A phenylalanine on a loop, next to a proline, marks one edge of the binding site on the target, an ATP-binding protein from Bacteroidales. The rest of the site is largely helical and mixes aliphatic side chains with polar and charged ones. The binder was a 64-residue helical minibinder. All structures and binding effects described here were computed, and none was measured in an experiment.

Target sequence: LLYVKAFIERMIELARHQNPCDTICFHTEISPADLILYADENLIAQVVINLLKNAIQAIGSQPDGRIELRAYCNDMEEIWIEIKNNGPEIPSEIAEHIFIPFFTTKENGSGIGLSISRQIMRLSGGSLTLLREKETTFILKFK

Starting binder sequence: MKEIFEKIIKNGSDEEFYEIAKKLIEYFDDETKEFLEELLDNPNISIEEKRKYILIFFKILLRR

Folding the sequences together gives this model.
């Protein structure tokens, strides 16, 4: 059982500690404020930290870097956690491959973080998806 | 028993690790098994990384 607001705040704090991101603004919107998720905290933390790391790396030293985390319960009673960043868009030709194991465009990446995250979400009964619009958004969907 | 498997995954010999890991992956569905086999067989991934990821999936099994 997870109290989503406190969990997200802890994830942001951990990600900031692990990654250089002094110029990046983090914004959160948790609705309702007392949103509860039934999931293994350590497993979901692995996913969220990896996604935050990816977002921080995509933004890099961009002067107006921004990461937005939203969590809510939709009309279908599904809980969604969205992680959006304003770094460079993922090219469509790469977007089809980012979940393939060992695929990476980063010099220091092992190419496995997104594929592990997708497997964790699938084994947890949910899914991890990429929304390919103006700003990159990864969505954790919990059923 | 689970503490023994965890110790082997973390700190066992390479041979012990691979033997245990190959047995563990059989408990997952075909998609996850294929993913973990590709992980274990990849020569470009350090054994330390393999141990880290296998431990994550072992802990998923323990929750079941």
């Amino acid at each position: 059982l997870l109290y989503v607001k406190a969990f997200i705040e802890r994830m942001i704090e951990l990600a900031r500690h692990q990654n250089p991101c002094d110029t990046i603004c983090f914004h959160t919107e948790i609705s309702p404020a007392d949103l509860i998720l039934y999931a293994d905290e350590n497993l979901i933390a692995q996913v969220v930290i990896n996604l935050l790391k990816n977002a921080i790396q995509a933004i890099g030293s961009q002067p107006d870097g921004r990461i937005e985390l939203r969590a809510y319960c939709n009309d279908m009673e599904e809980i969604w956690i969205e992680i959006k960043n304003n770094g460079p868009e993922i090219p469509s030709e790469i977007a089809e491959h980012i979940f393939i194991p060992f695929f990476t465009t980063k010099e220091n990446g092992s190419g496995i973080g997104l594929s592990i995250s997708r497997q964790i979400m699938r084994l947890s009964g949910g899914s991890l998806t990429l929304l390919r619009e103006k700003e990159t958004t990864f969505i954790l969907k919990f059923k | 028993m689970k503490e023994i498997f965890e110790k082997i995954i973390k700190n066992g010999s390479d041979e012990e690790f691979y033997e245990i890991a190959k047995k563990l992956i059989e408990y997952f569905d075909d998609e996850t098994k294929e993913f973990l086999e590709e992980l274990l067989d990849n020569p470009n991934i350090s054994i330390e990384e393999k141990r880290k990821y296998i431990l994550i999936f072992f802990k998923i099994l323990l929750r079941r």

In the starting model, binder helices 3 and 4 covered the target's Ile112, Ile116, Ile120 and Leu123. Binder residues Glu38, Leu39, Asn42 and Ile45 surrounded the loop phenylalanine, Phe102, while Asp29, Glu31 and Thr32 made polar contacts with the target's Gln119 or Arg122. Each variant was built on, and compared with, the best design so far, called the working design. Substitutions always refer to the binder.

The I56L/K59R variant showed essentially unchanged predicted binding and was not kept. In helix 4, Ile56 had packed against the target's Gln46 and Ile120, whereas Lys59 had no steady partner. Both substitutions preserved side-chain character, but the variant could not be placed reliably on the target.

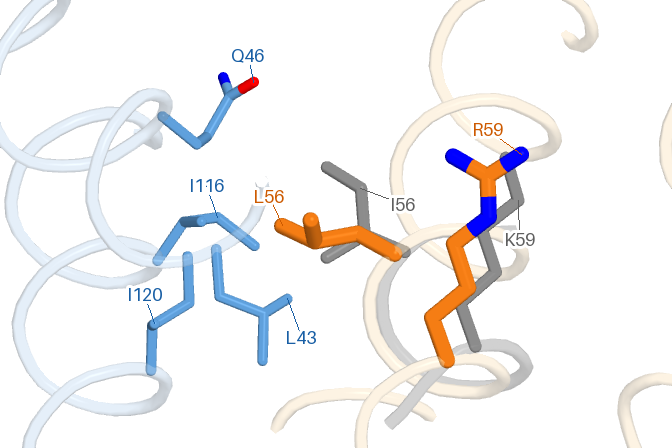
I56L and K59R near target Leu43, Gln46, Ile116 and Ile120, with old side chains in gray, new ones in orange and target residues in blue. Dashes in these pictures mark polar contacts in a single prediction; the discussion ignores those that don't recur across predictions.

Introduced together, F28L, E31M and F35Y compromised the predicted affinity. Phe28 had rested on target Leu123, Glu31 had bonded to Gln119 and Arg122, and Phe35 had lain against Pro101, Ser115, Ile116 and Gln119. No dependable pose emerged, but methionine cannot form a salt bridge, and tyrosine may have brought a hydroxyl into a tight space.

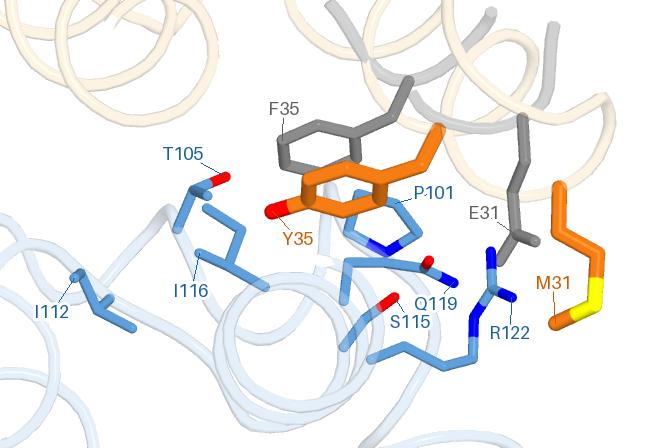
F35Y and E31M with target Pro101, Ile116, Gln119 and Arg122.

When T32F, N42L and F57V were applied, modelled binding went down. Thr32 had hydrogen-bonded to target Gln119 and Arg122, which phenylalanine cannot do. Binder Asn42 had touched Phe102, and Phe57 had spanned Ile116, Gln119 and Leu123, a reach probably beyond valine. The geometry was too uncertain to separate these effects.

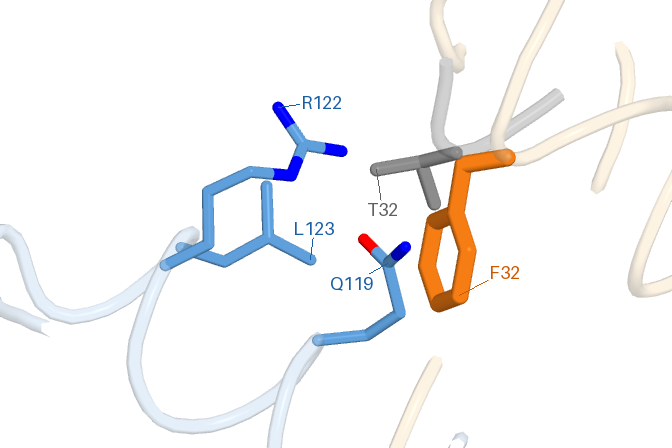
T32F beside target Gln119, Arg122 and Leu123.

Given I45V, I56V and R63N, the binder was predicted to bind no differently, and the starting design stayed in place. The isoleucines had contacted target Phe102 and Ile112, and Gln46 and Ile120, respectively, while Arg63 had paired with Asp40. The new contacts were unresolved, but shorter side chains and the lost charge appeared tolerable together.

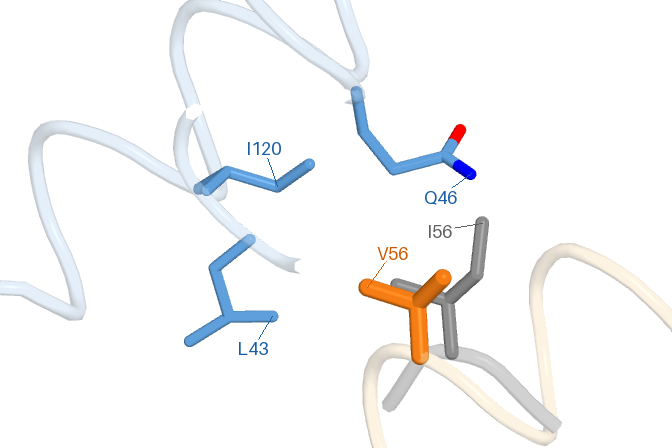
I56V near target Leu43, Gln46 and Ile120.

The F35Y/L39W/I45G variant showed reduced predicted binding. Binder Leu39 and Ile45 had both packed against target Phe102 and Ile112. Although no trustworthy complex was obtained, the larger side chains at 35 and 39 may have crowded this region, while glycine removed a packing side chain and probably loosened the binder's loop.

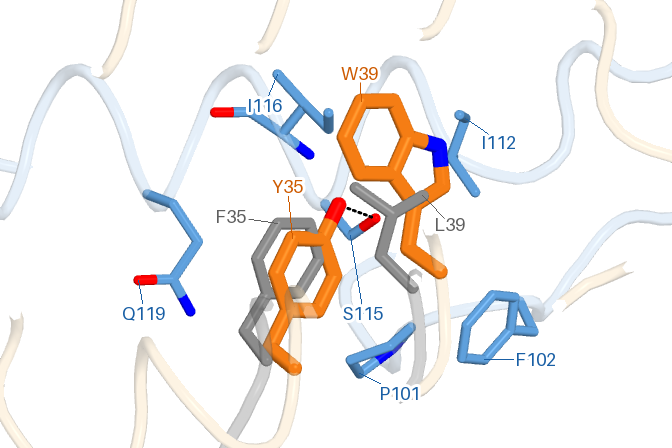
F35Y and L39W with target Pro101, Phe102, Ile112 and Ile116.

Combining E31R, F35W and E49Y lowered the computed affinity and left the binding mode undefined. Arginine put a positive charge where Glu31 had paired with target Arg122, probably causing repulsion, and tryptophan enlarged the ring beside Pro101 and Ile116. Glu49 had only grazed Ser110.

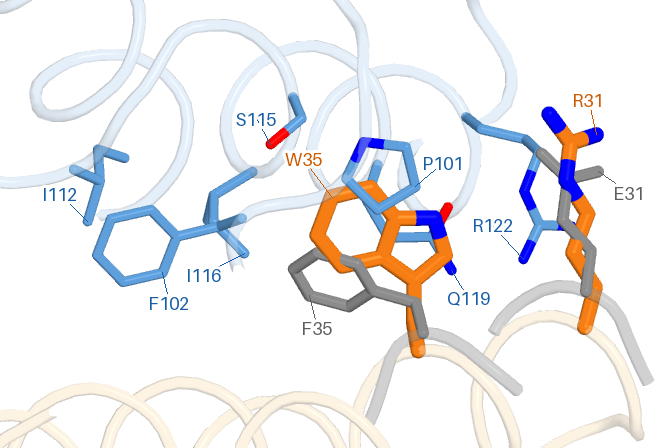
F35W and E31R with target Pro101, Ile116, Gln119 and Arg122.

With E31W, F35W and E38Y applied, predicted binding fell. Helix 3 now carried bulky aromatics where it had met target Arg122, Ile116 and Phe102, and no reliable pose was found. Every enlargement of Phe35 had accompanied a loss, suggesting limited room, although each came with other substitutions.

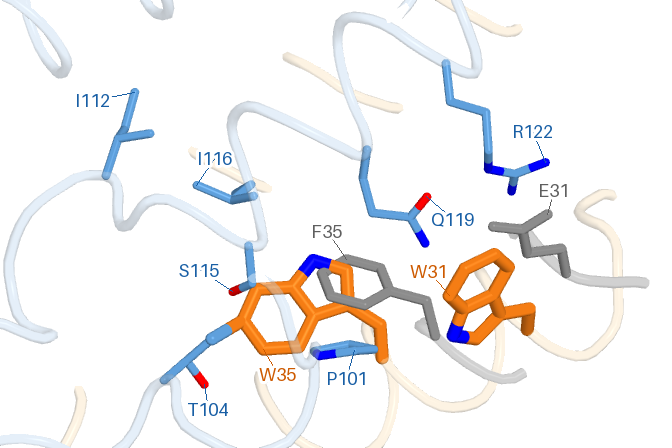
F35W and E31W with target Pro101, Ser115, Gln119 and Arg122.

A binder given T32S, E38A and I56V was expected to bind about as well as before, and it was not adopted. Ser32 kept the hydrogen bond to target Arg122 but lost that to Gln119, against which Glu31 now packed. Val56 held Ile120 but no longer reached Gln46. Ala38 still touched Phe102, so that contact did not require a long acidic side chain.

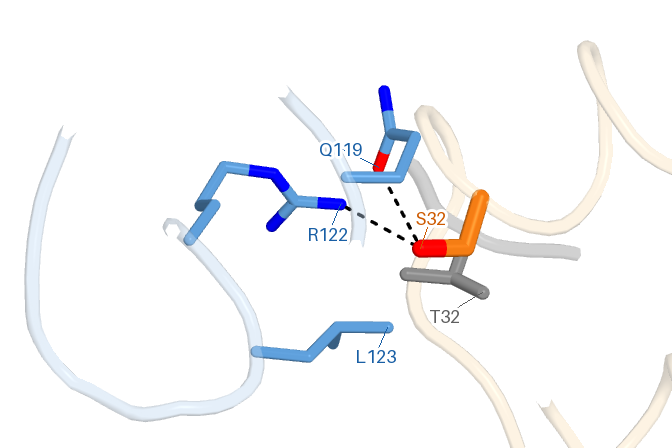
T32S beside target Gln119, Arg122 and Leu123.

The F5T/F35L/L39M variant showed greatly improved predicted binding and became the working design. Leu35 retained target Pro101, Ser115, Ile116 and Gln119 and added Ile112. Met39 touched Ile112 but not Phe102, and position 5 in helix 1 remained away from the target. Elsewhere, Tyr53 lost Ile112, and Glu31 shifted its packing from Arg122 to Gln119. A smaller aliphatic side chain at 35 plausibly seated helix 3 better than a ring, consistent with the tyrosine and tryptophan results, but its contribution was not isolated.

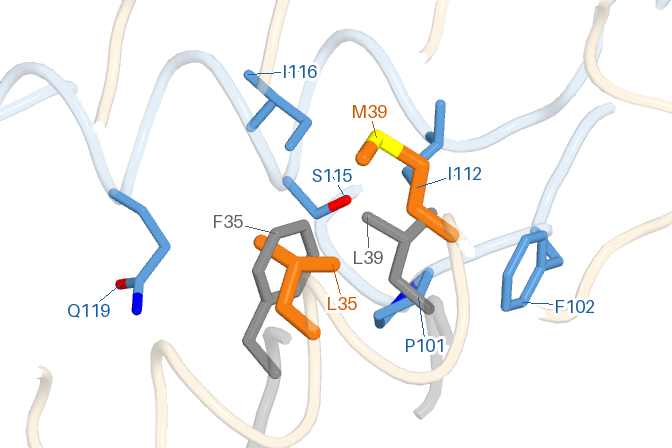
F35L and L39M with target Pro101, Phe102, Ile112 and Ile116.

Introduced into this design, D29E, L36T and Y53F severely compromised the predicted affinity. Asp29 had formed a salt bridge with target Arg122, Tyr53 had packed on Ile116, and Leu36 had brushed the same residue. The variant had no well-defined pose. A longer acid may have misaligned the salt bridge, a polar, beta-branched threonine may have weakened helix 3, or the tyrosine hydroxyl may have mattered.

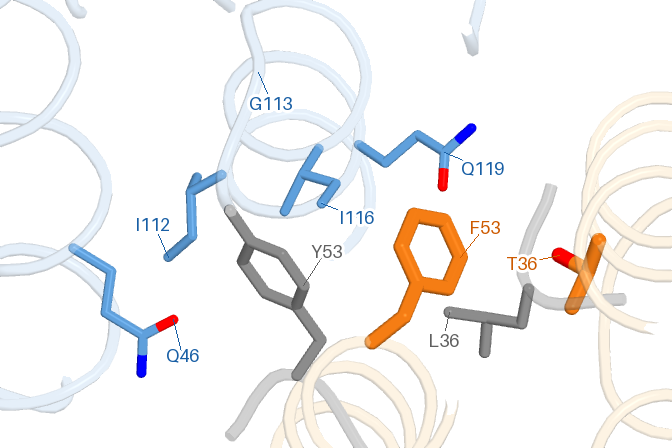
Y53F and L36T near target Gln46, Ile112, Ile116 and Gln119.

When F28R and K59Q were applied, modelled binding dropped sharply and the complex became uncertain. Lys59 had made no lasting target contact, whereas Phe28 had packed on Leu123. Arginine would suit that hydrophobic partner poorly and add positive charge near target Arg122, although a cost from neutralizing position 59 could not be excluded.

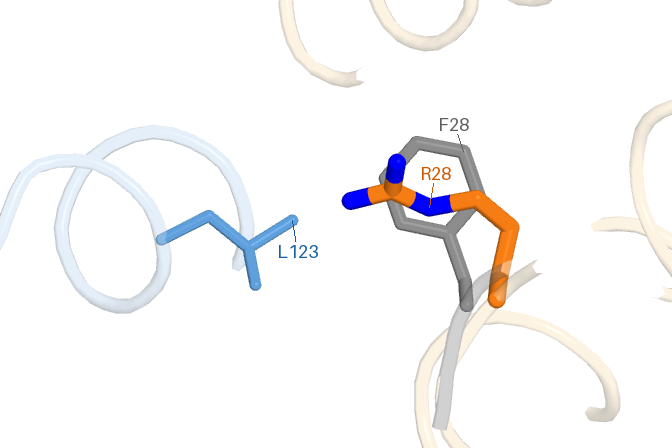
F28R beside target Leu123.

Given N42S, I45V and K59R, the binder was predicted to bind better, and all three were carried forward. In the loop after helix 3, Ser42 preserved the contact with target Phe102. Val45 only skimmed Phe102 and Ser110, where isoleucine had packed on Phe102 and Ile112, and Arg59 had no steady partner. These contacts did not explain the gain. I45V and K59R had each appeared in a neutral variant, which pointed tentatively to serine or to the changed background.

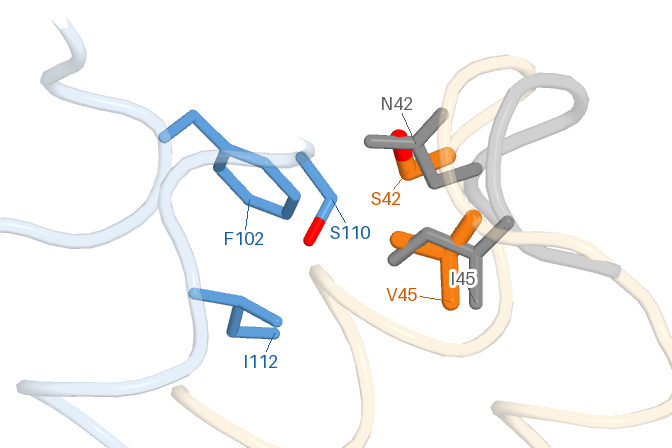
I45V and N42S with target Phe102, Ser110 and Ile112.

The E38A/I56L/R63Q variant showed improved predicted binding and replaced the working design. Ala38 maintained the contact with target Phe102. Leu56 kept Gln46 and exchanged Ile120 for Leu43, while Gln63 hydrogen-bonded to Asp40 in place of the former salt bridge. Binder Lys52 and Tyr53 also came to pack on Gln46, suggesting that helix 4 had settled closer to this side of the site. Since E38A and I56L had earlier appeared in neutral variants, any benefit from them probably depended on context.

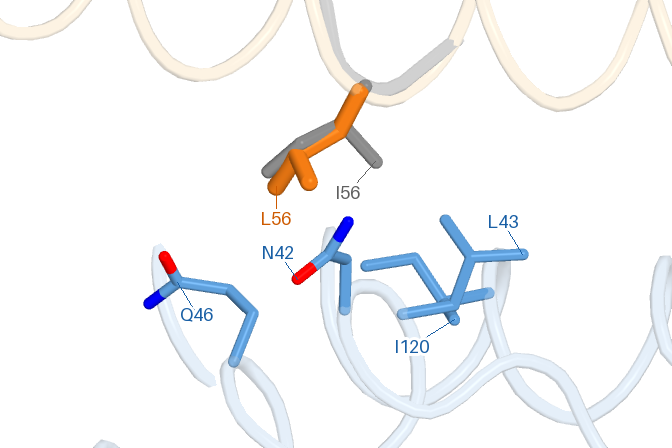
I56L with target Asn42, Leu43, Gln46 and Ile120.

Together, D29A, S42P and F57I gave a much weaker computed affinity, with no credible pose. Alanine removed the acid that paired with target Arg122, and proline constrained the loop beside Phe102. Phe57 had by now covered Ile116, Gln119, Ile120 and Leu123, a surface that isoleucine, like valine before it, was probably too small to span.

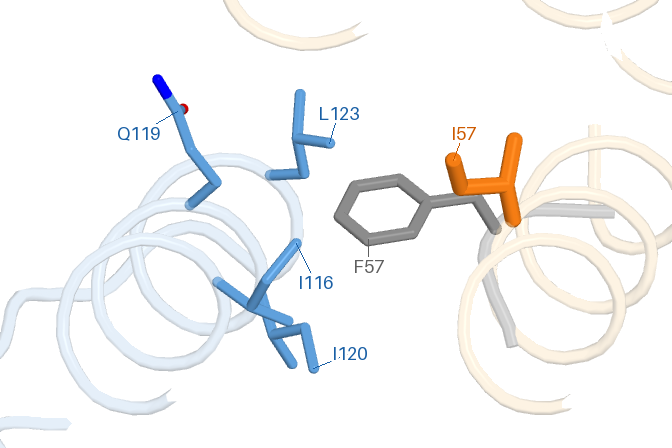
F57I, laid onto the earlier design's pose, with target Ile116, Gln119, Ile120 and Leu123.

With E6R and N44K applied, predicted binding went up, and both were retained. Position 6 in helix 1 had no steady target contact before or after, and Lys44 merely brushed Ser110, as asparagine had. The new contacts arose elsewhere: binder Arg59 formed a salt bridge with target Asp40, and Tyr53 regained Ile112. The effect was therefore probably indirect, through the added positive charge or a small shift in pose.

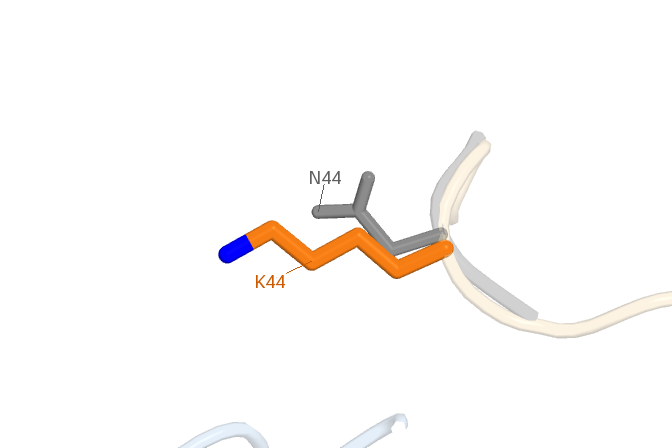
N44K, with no target residue close enough to be drawn.

A binder given L24V, Y27M and R64Q was expected to bind much as before, so the working design was unchanged. Positions 24 and 27 in helix 2 stayed clear of the target, and the terminal residue touched Leu123 only lightly as either arginine or glutamine. The neutral result matched these peripheral locations.

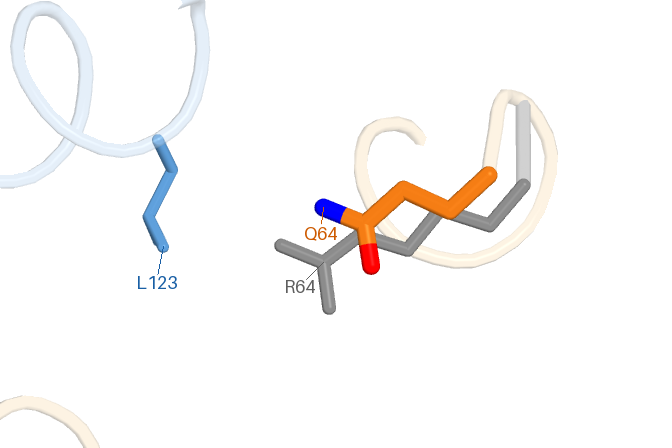
R64Q beside target Leu123.

The Y18L/L24V/D41K variant showed no clear change in predicted binding and was set aside. None of these positions, in helices 2 and 3, engaged the target steadily before or after, although Lys44 now packed on target Ser110. Further positive charge was evidently not sufficient for a gain.

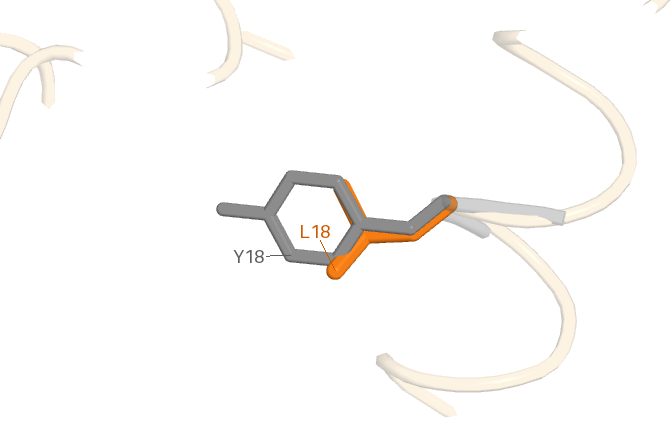
Y18L, with no target residue near enough to be shown.

Introduced as a set, L36I, F57Y and R64F greatly reduced the predicted affinity. Tyr57 gained a hydrogen bond to target Gln119 and still packed on Gln119 and Leu123, but lost Ile116 and Ile120. Ile36 gave up the marginal contact with Ile116, and Phe64 only grazed Leu123, as arginine had. Thr32 and Lys44 gained packing on Gln119 and Ser110, while Glu31 and Tyr53 lost theirs on Gln119 and Gln46. The hydroxyl may have drawn the ring off the hydrophobic surface, although a beta-branched residue at 36 had also featured in an earlier large loss.

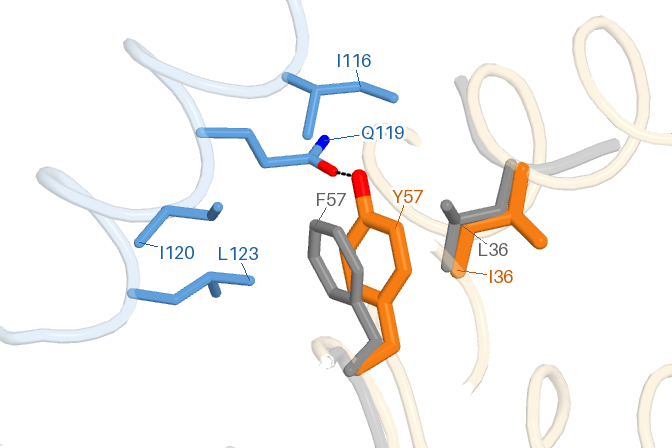
F57Y and L36I with target Ile116, Gln119, Ile120 and Leu123.

The best design overall was the one obtained with E6R and N44K, which also carried F5T, F35L, E38A, L39M, N42S, I45V, I56L, K59R and R63Q. Its interface was modelled with confidence, and its predicted binding was far better than that of the starting design.

Final binder sequence: MKEITRKIIKNGSDEEFYEIAKKLIEYFDDETKELLEAMLDSPKVSIEEKRKYILLFFRILLQR

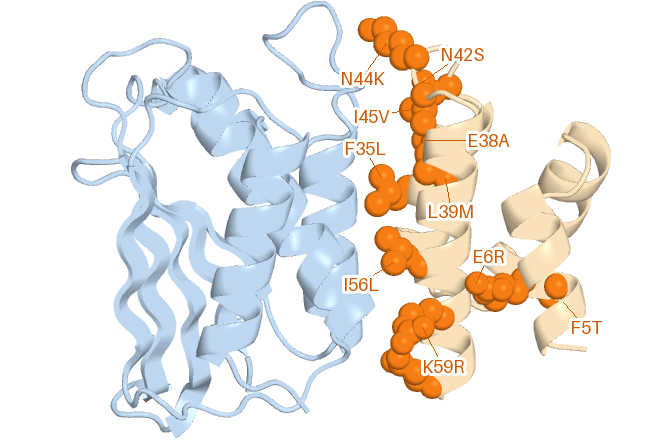
The final complex, with the target in pale blue, the binder in pale orange and side chains that differ from the start as orange spheres.

Although no substitution was tested alone, the predictions favored a closely fitted hydrophobic core over the target's Ile112, Ile116, Ile120 and Leu123, formed by leucine at binder position 35, phenylalanine at 28 and 57, Tyr53 and Ile60. At one edge, they favored the acids Asp29 and Glu31 and a small hydroxyl side chain at 32, facing target Arg122 and Gln119. At the other, Leu56 packed on target Leu43 and Gln46, while a basic side chain at 59 and a hydrogen-bond donor at 63 served Asp40. Small residues, Ala38 and Ser42, sufficed against target Phe102. The predictions argued against larger aromatics at 35, added bulk at 32, 38 or 39, beta-branched residues at 36, glycine at 45 or proline at 42, and any tested replacement of Phe28, Asp29, Glu31, Tyr53 or Phe57.